Scientist: The target is the YjcQ protein from Coriobacteriia: MARDDMHVIMYTILKYLYECLKSGIDPDPLKFSAEALGINERYWTAIVADLANRGYIRGVVVVHKPSGDVVQVVNPSVTIEGVEFMMENSMMQKALDFVKEAKSAIPFV

The starting nanobody, numbered sequentially along its chain, is: QLQLVESGGGLVQAGGSMRLSCAASRNFLGYIMGWHRQAPGKQRELVAKILVDVKVYADSVKGRFTISRDNTKNTVYLQMNSLKVEDTAVYYCAAFRILSREDYWGQGTQVTVSS

The predicted pose of the binder on its target:
């Protein structure tokens, strides 16, 4: 996986849900859809399913089919485990540091 | 696909303040949003960027400029305080996908700081 974009995407999802929790606002699944995150649907499904299976988020139903996993988002929320993972995971911190280090005029231009 | 429209530019006296806005045509939660500027005769340079709550600033604007976002309005802001004549430039809003080199740019808004 190039430049650990997976941990950046996971951070983005967890942080959004955490901010919703702190603000007393119901999360909107469309705010962290594959389109909103700029990733393909299969990658999105894999990430969201993994977060749910690890207990980092709840309110997500993962259906395992021969053709691949299907994810249904009902009433998503971050768990305490998800918050701790977001705040303390060393790989996640390294991924965020990479984003910060790309502060030159070029990281994307 | 993702369309960006800047607003809020204009003429301001040195020492003054101005806020630029960038309206996106859709949600940009997983995009790195940024402000770049280009002064006459100079290359375009990064001013500030934001991913979720992670913010980065050019050294020349630290402490004076603040980037922020409002996901409910699909809008990114650049608050510019203590403006200097050298801040005069066309300011562009940009969005960059994490997984690809795809980027999206607005048309730009002129900021002119007079002494």
């Amino acid at each position: 996986m190039a430049r650990d974009d997976m941990h950046v995407i996971m951070y983005t999802i967890l942080k959004y849900l955490y901010e919703c929790l702190k603000s007393g606002i119901d999360p909107d699944p469309l705010k962290f859809s594959a389109e909103a995150l700029g990733i393909n649907e299969r990658y999105w499904t894999a990430i969201v399913a993994d977060l749910a299976n690890r207990g980092y988020i709840r309110g997500v139903v993962v259906v395992h089919k021969p053709s691949g996993d299907v994810v249904q988002v009902v009433n998503p929320s971050v768990t305490i485990e998800g918050v701790e993972f977001m705040m303390e995971n060393s790989m996640m911190q390294k991924a965020l540091d990479f984003v910060k280090e790309a502060k030159s005029a070029i990281p994307f231009v | 696909q993702l369309q960006l429209v800047e607003s809020g530019g204009g003429l301001v006296q040195a020492g003054g303040s101005m806020r630029l806005s960038c309206a996106a045509s859709r949600n940009f939660l997983g995009y790195i949003m940024g402000w770049h500027r280009q002064a006459p005769g100079k290359q375009r340079e990064l001013v500030a960027k934001i991913l979720v709550d992670v913010k980065v600033y050019a050294d020349s604007v630290k402490g004076r400029f603040t980037i922020s976002r409002d996901n409910t309005k699909n809008t990114v802001y650049l608050q510019m305080n203590s403006l200097k004549v050298e801040d005069t430039a066309v300011y562009y809003c940009a969005a960059f996908r994490i997984l690809s080199r795809e980027d999206y740019w607005g048309q730009g808004t002129q900021v002119t700081v007079s002494s």

Colleague: Every structure and outcome here comes from prediction rather than measurement.

Scientist: How do the binder replacements F28→Y and G30→R change affinity?

Colleague: They are predicted to lower it sharply. In the starting CDR1, F28 grazes target A36 and G30 makes a backbone hydrogen bond with it. The mutant has no reliable pose. Arginine may not fit where glycine sits so close, though either replacement could be responsible.

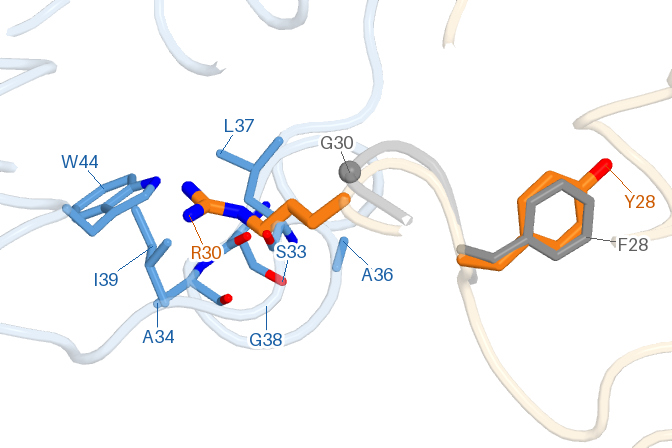
F28→Y and G30→R overlaid on the earlier pose near target A36, L37 and G38, with old side chains gray, new ones orange and target residues blue. Each close-up shows one of several predicted models, with close polar atoms joined by dashes; only those that persist from model to model count as bonds in the text.

Scientist: Should I prioritize V52→L with D103→W?

Colleague: No, predicted binding falls steeply. V52 in CDR2 rests against target T12 and K15, while D103 in CDR3 just brushes target F108. Both replacements add bulk, so crowding is plausible, but the mutant cannot be placed with confidence.

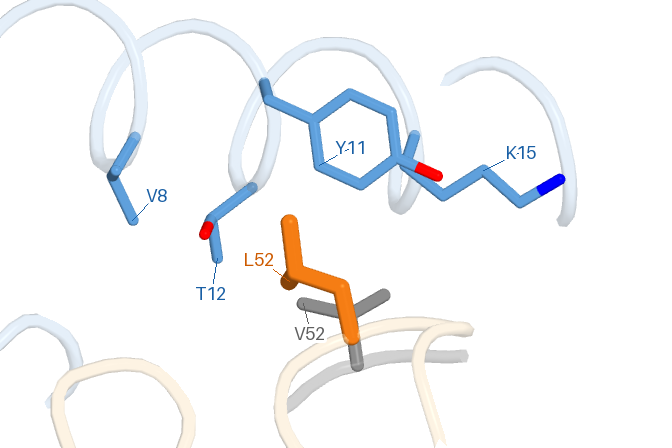
V52→L overlaid on the earlier pose, beside target Y11, T12 and K15.

Scientist: Is D103→T something I'd regret ordering?

Colleague: No, it improves predicted binding and becomes the current lead. Threonine skims target P107 instead of F108, which explains little. Among changes elsewhere, binder N27 gains a hydrogen bond to the backbone of target L30, and binder F96 moves from target F108 to A105.

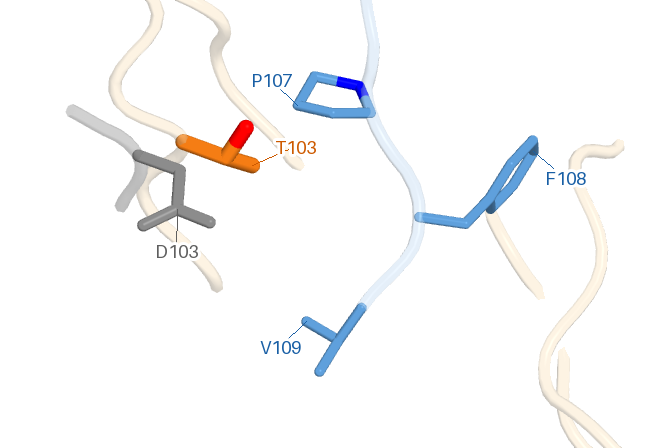
D103→T beside target P107, F108 and V109.

Scientist: How would you rate R26→H with L99→Y as a modification?

Colleague: Beneficial in the predictions, so both join the current lead. Binder H26 still touches target E35, without arginine's salt bridge. Binder Y99 keeps leucine's packing against target I39 and Y43 and adds a hydrogen bond to N40. Tyrosine may suit this partly polar patch, but neither replacement can be credited alone.

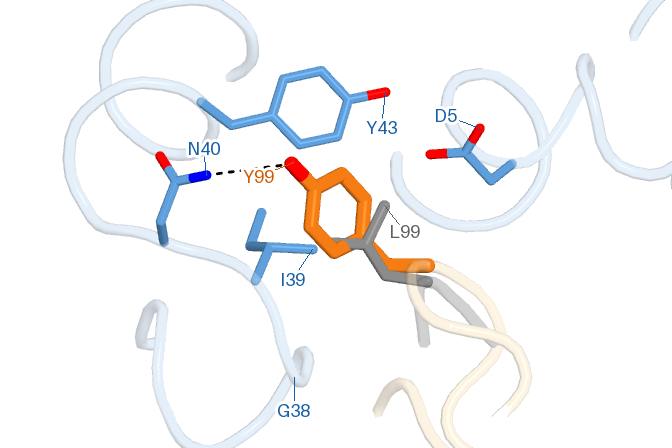
L99→Y beside target I39, N40 and Y43.

Scientist: Is K49→I with R101→I positive, negative or null for affinity?

Colleague: Strongly negative, as modelled. Binder K49 donates a hydrogen bond to the backbone of target V99, while binder R101 hardly reaches target A2. No dependable pose emerges for the mutant. Isoleucine's side chain cannot supply lysine's bond, which may contribute.

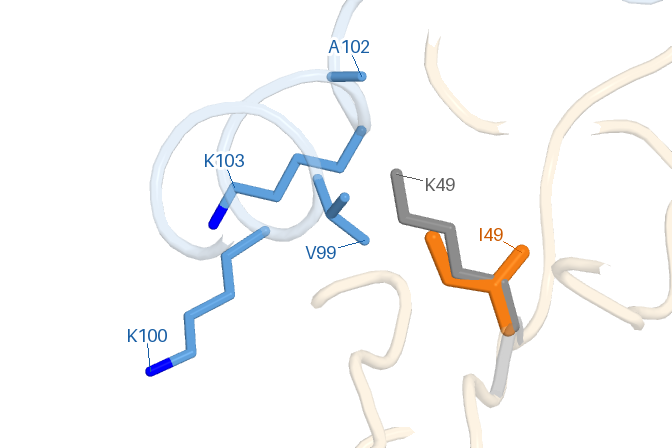
K49→I overlaid on the earlier pose, near target V99, A102 and K103.

Scientist: Would L29→E with V56→D help or hurt the interaction?

Colleague: The pair is expected to hurt badly. Binder L29 nestles among target T12, Y16, K31, F32 and L37, and binder V56 lies against target K100. The mutant's placement is uncertain. Burying a charge in leucine's largely hydrophobic site seems costly, although the aspartate could also matter.

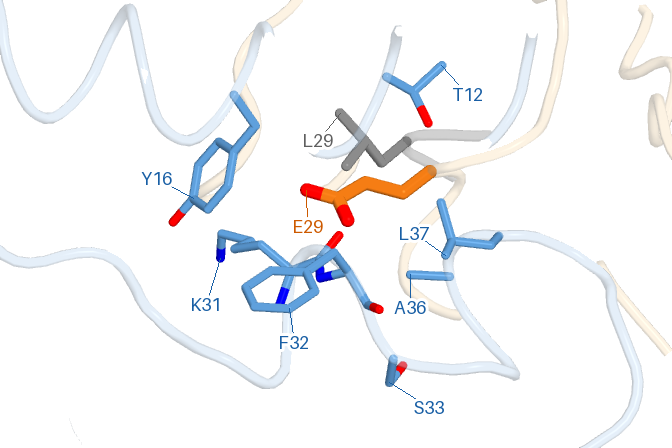
L29→E overlaid on the earlier pose, among target T12, Y16, F32 and L37.

Scientist: What does Y31→N do to affinity?

Colleague: Predicted affinity drops a long way. Binder Y31 lies over target A36 and G38, whereas asparagine holds no stable contact. Nearby, binder L29 loses its packing with target F32 and its backbone bond to A36, suggesting that the ring helps seat CDR1.

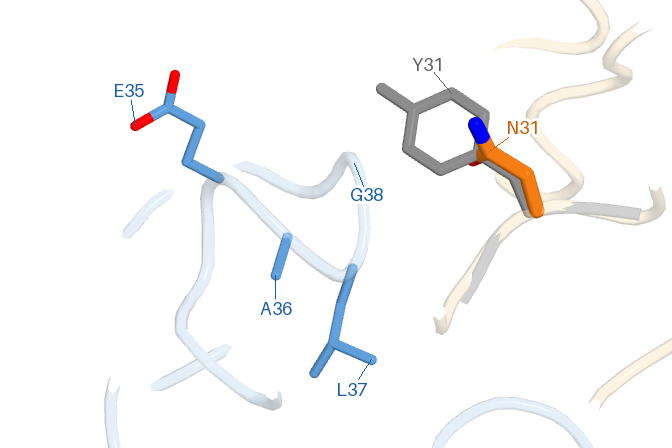
Y31→N beside target A36, L37 and G38.

Scientist: Does F96→Y with R97→H deserve priority?

Colleague: No, modelled binding falls. Binder Y96 keeps the contact with target F108 and adds P107. Binder H97 hydrogen-bonds to the target backbone at L37, where arginine uses G38. CDR1 also loses contacts with target E35, A36 and G38, so the pair may unsettle that neighbouring loop.

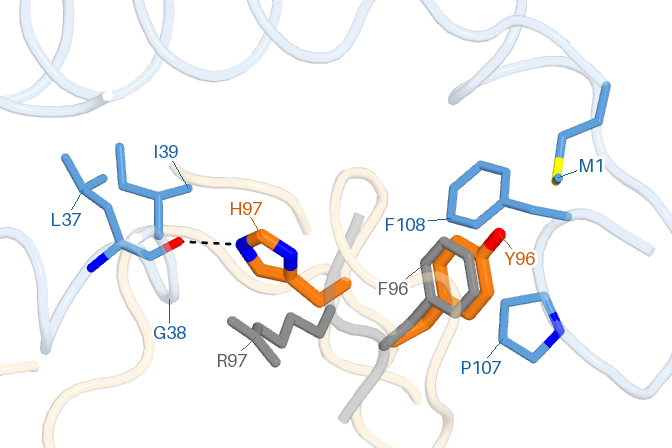
F96→Y and R97→H with target L37, G38, P107 and F108.

Scientist: Would I regret ordering the reversal, T103→D?

Colleague: Not really; predicted binding is about the same, and the current lead keeps T103. Threonine grazes target P107 and F108, and aspartate grazes only P107. The earlier benefit of threonine may therefore depend on the rest of the binder's sequence.

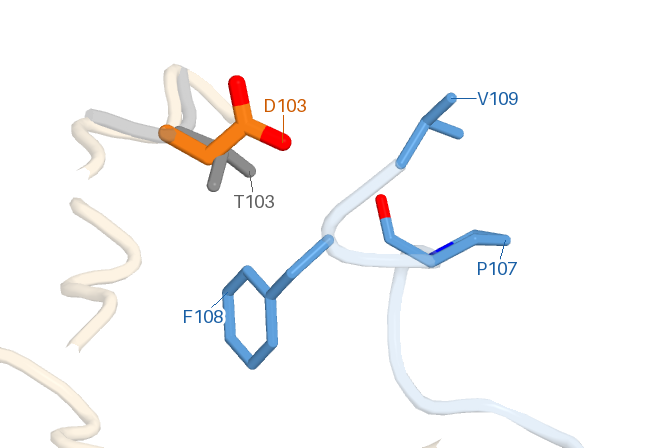
T103→D beside target P107, F108 and V109.

Scientist: Rate D53→Y as a modification to the binder.

Colleague: Very harmful, by prediction. D53 in CDR2 forms a hydrogen bond with target Y11 and a salt bridge with K15. The mutant finds no convincing pose, probably because a large neutral ring cannot stand in for a compact carboxylate serving both partners.

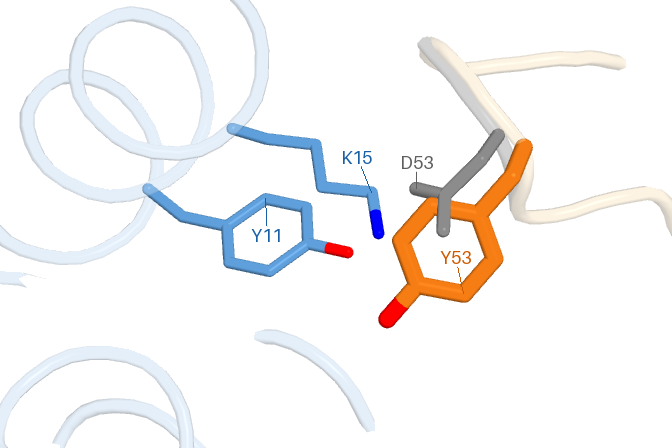
D53→Y overlaid on the earlier pose, beside target Y11 and K15.

Scientist: Would you call G30→L positive, negative or null?

Colleague: Negative for computed affinity, by a wide margin. Leucine reaches target I9, T12 and L37, but glycine's backbone bond to A36 disappears, and binder H26, N27 and L29 each lose packing. The added side chain seems to push CDR1 out of its close fit.

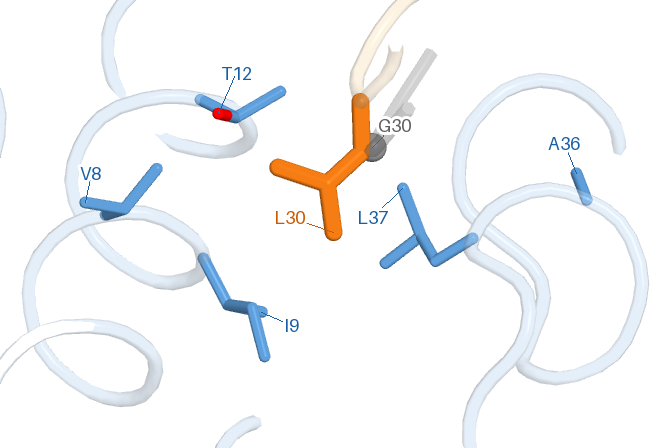
G30→L among target I9, T12, A36 and L37.

Scientist: Does F96→L help or hurt?

Colleague: It helps predicted binding and is carried into the current lead. Binder F96 leans on target F108, while leucine has no lasting target contact. Binder V54 gains contact with target Y11, and binder Y99 loses its bond to target N40. These contacts don't readily explain the improvement.

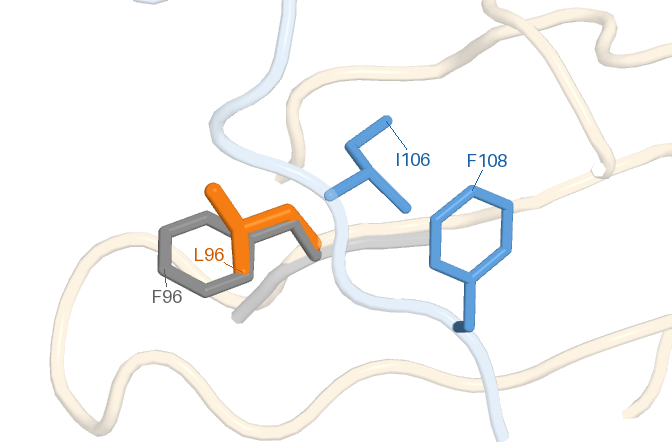
F96→L near target I106 and F108.

Scientist: How does V54→W change affinity?

Colleague: It is expected to lower it greatly. Binder V54 touches target Y11 and K100. Tryptophan hydrogen-bonds to Y11 and reaches target L96, but the pose shifts, and binder D53 loses its bond to Y11 and its packing against K15. The larger ring apparently displaces a useful neighbour.

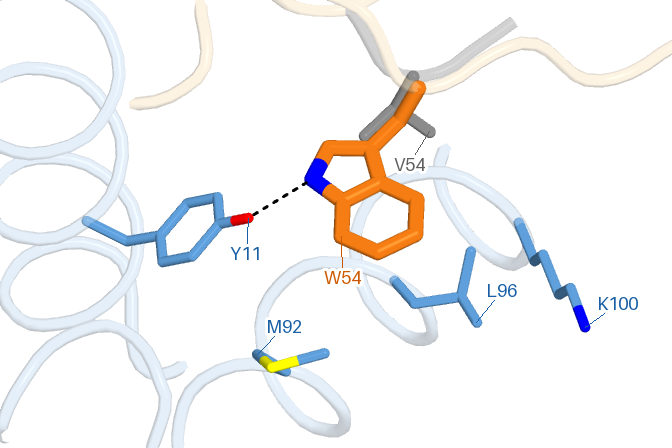
V54→W among target Y11, L96 and K100.

Scientist: Should I put I98→F with R101→I high on my list?

Colleague: No, computed binding is far weaker. In the current lead, I98 sits against target D5 and V8, and R101 against target M1. The mutant gives no trustworthy pose. Phenylalanine might crowd the helix, but R101→I also appears in an earlier poor mutant, so the cause is unresolved.

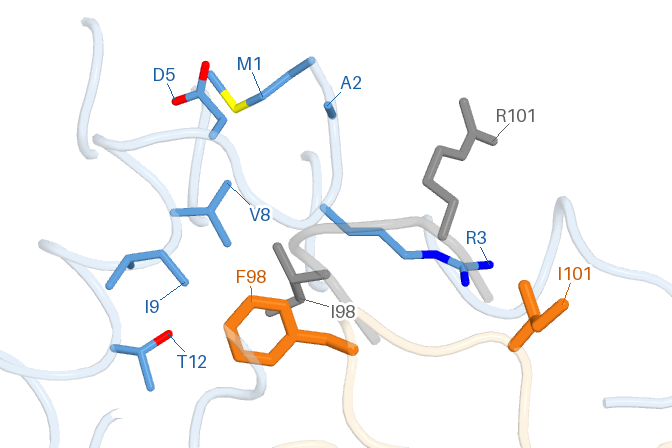
I98→F and R101→I overlaid on the earlier pose, near target M1, D5 and V8.

Scientist: Is L29→Q an order I'd regret?

Colleague: Probably; predicted binding gets much worse. Binder L29 contacts target T12, Y16, F32 and L37 and bonds to A36 through its backbone. Glutamine sustains none of this, and the binder shifts. That supports a need for a hydrophobic side chain here, consistent with the glutamate mutant.

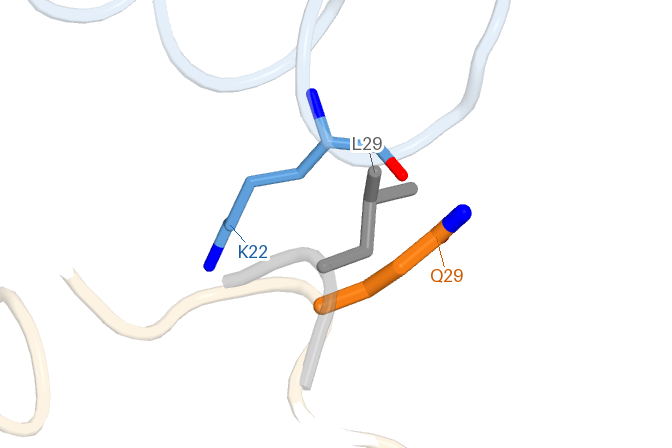
L29→Q with the old binder overlaid on the new pose, near target K22.

Scientist: How do you rate A94→M?

Colleague: Most likely neutral for modelled binding, so the current lead keeps A94. Neither alanine nor methionine makes steady contact with the target. Binder R101 lets go of target M1, at little apparent cost.

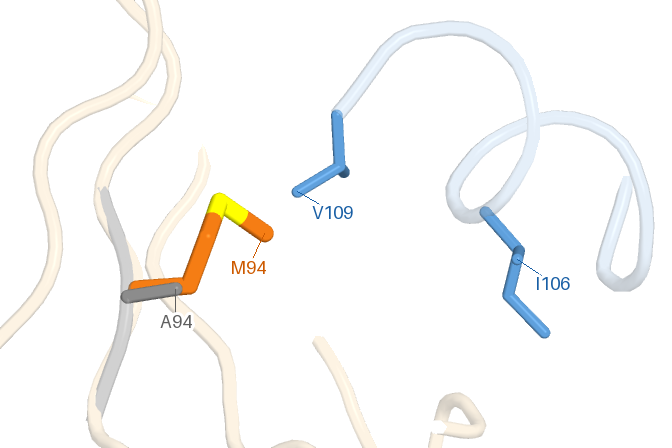
A94→M with target I106 and V109.

Scientist: Rate R97→Q as positive, negative or null for affinity.

Colleague: Null, according to the prediction, and binder R97 stays. Glutamine, like arginine, rests on target G38 and hydrogen-bonds to its backbone. That suggests the interaction matters more than the positive charge.

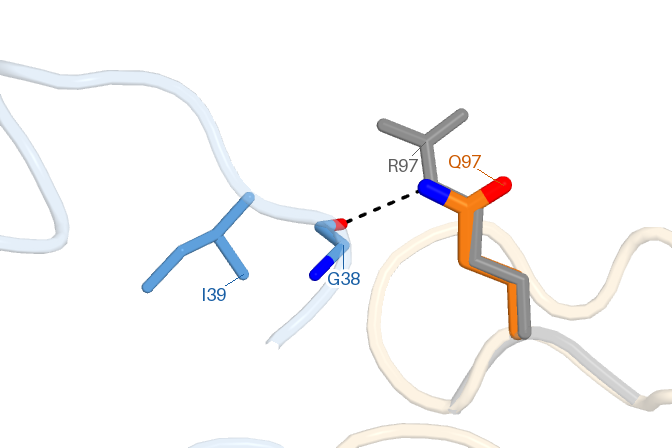
R97→Q beside target G38 and I39.

Scientist: Would K49→V help or hurt the interaction?

Colleague: It is predicted to hurt severely. Valine touches target V99 but cannot make lysine's hydrogen bond to its backbone. Despite some new contacts elsewhere, CDR1 loses interactions with target E35 and A36. Together with the isoleucine mutant, this suggests that binder position 49 needs a long hydrogen-bond donor.

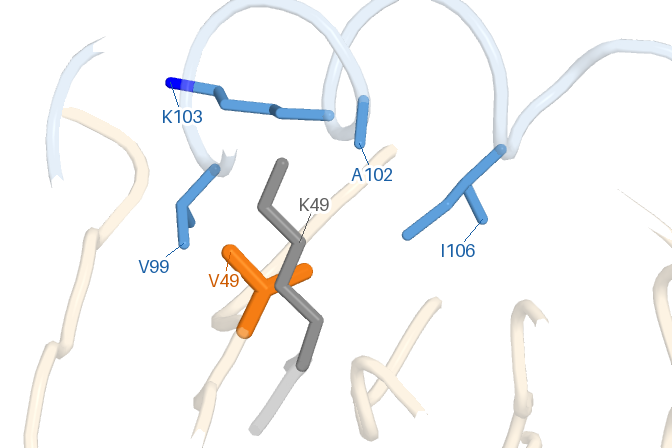
K49→V near target V99, A102 and K103.

Scientist: Which design comes out best overall?

Colleague: The current lead, carrying R26→H, F96→L, L99→Y and D103→T. It ranks far above the start and has a confidently predicted interface. Its sequence is: QLQLVESGGGLVQAGGSMRLSCAASHNFLGYIMGWHRQAPGKQRELVAKILVDVKVYADSVKGRFTISRDNTKNTVYLQMNSLKVEDTAVYYCAALRIYSRETYWGQGTQVTVSS

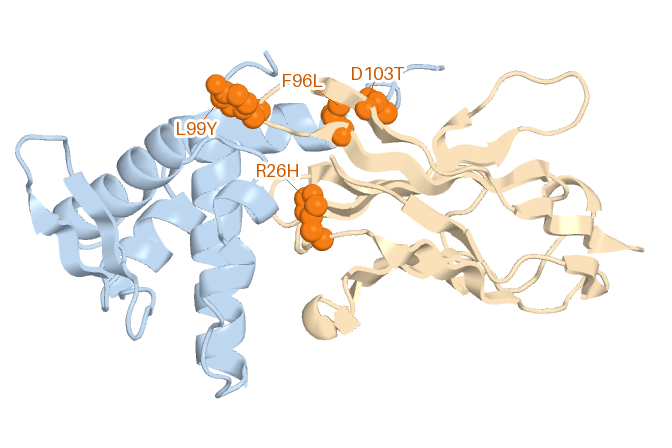
The whole final complex, with the target pale blue, the binder pale orange and side chains that differ from the start as orange spheres.

Scientist: So what does this target want from a binder?

Colleague: In CDR1, the predictions favor hydrophobic L29 against target Y16, F32 and L37, tiny G30 at the backbone of target A36, and aromatic Y31 over target G38. In CDR2, they favor K49 reaching the backbone of target V99, and acidic D53 pairing with target Y11 and K15, flanked by compact valines.

In CDR3, they accept arginine or glutamine at 97 to bond with target G38. The best design also sets I98 against target D5 and V8 and Y99 against target I39 and Y43, though neither is varied alone. Leucine is preferred to phenylalanine at binder position 96 for unclear reasons.

The predictions argue against polar replacements at binder position 29, bulk at 30 or 54, and giving up the ring at 31, the donor at 49 or the carboxylate at 53. A larger side chain can add contacts and still weaken predicted binding when its neighbours lose theirs.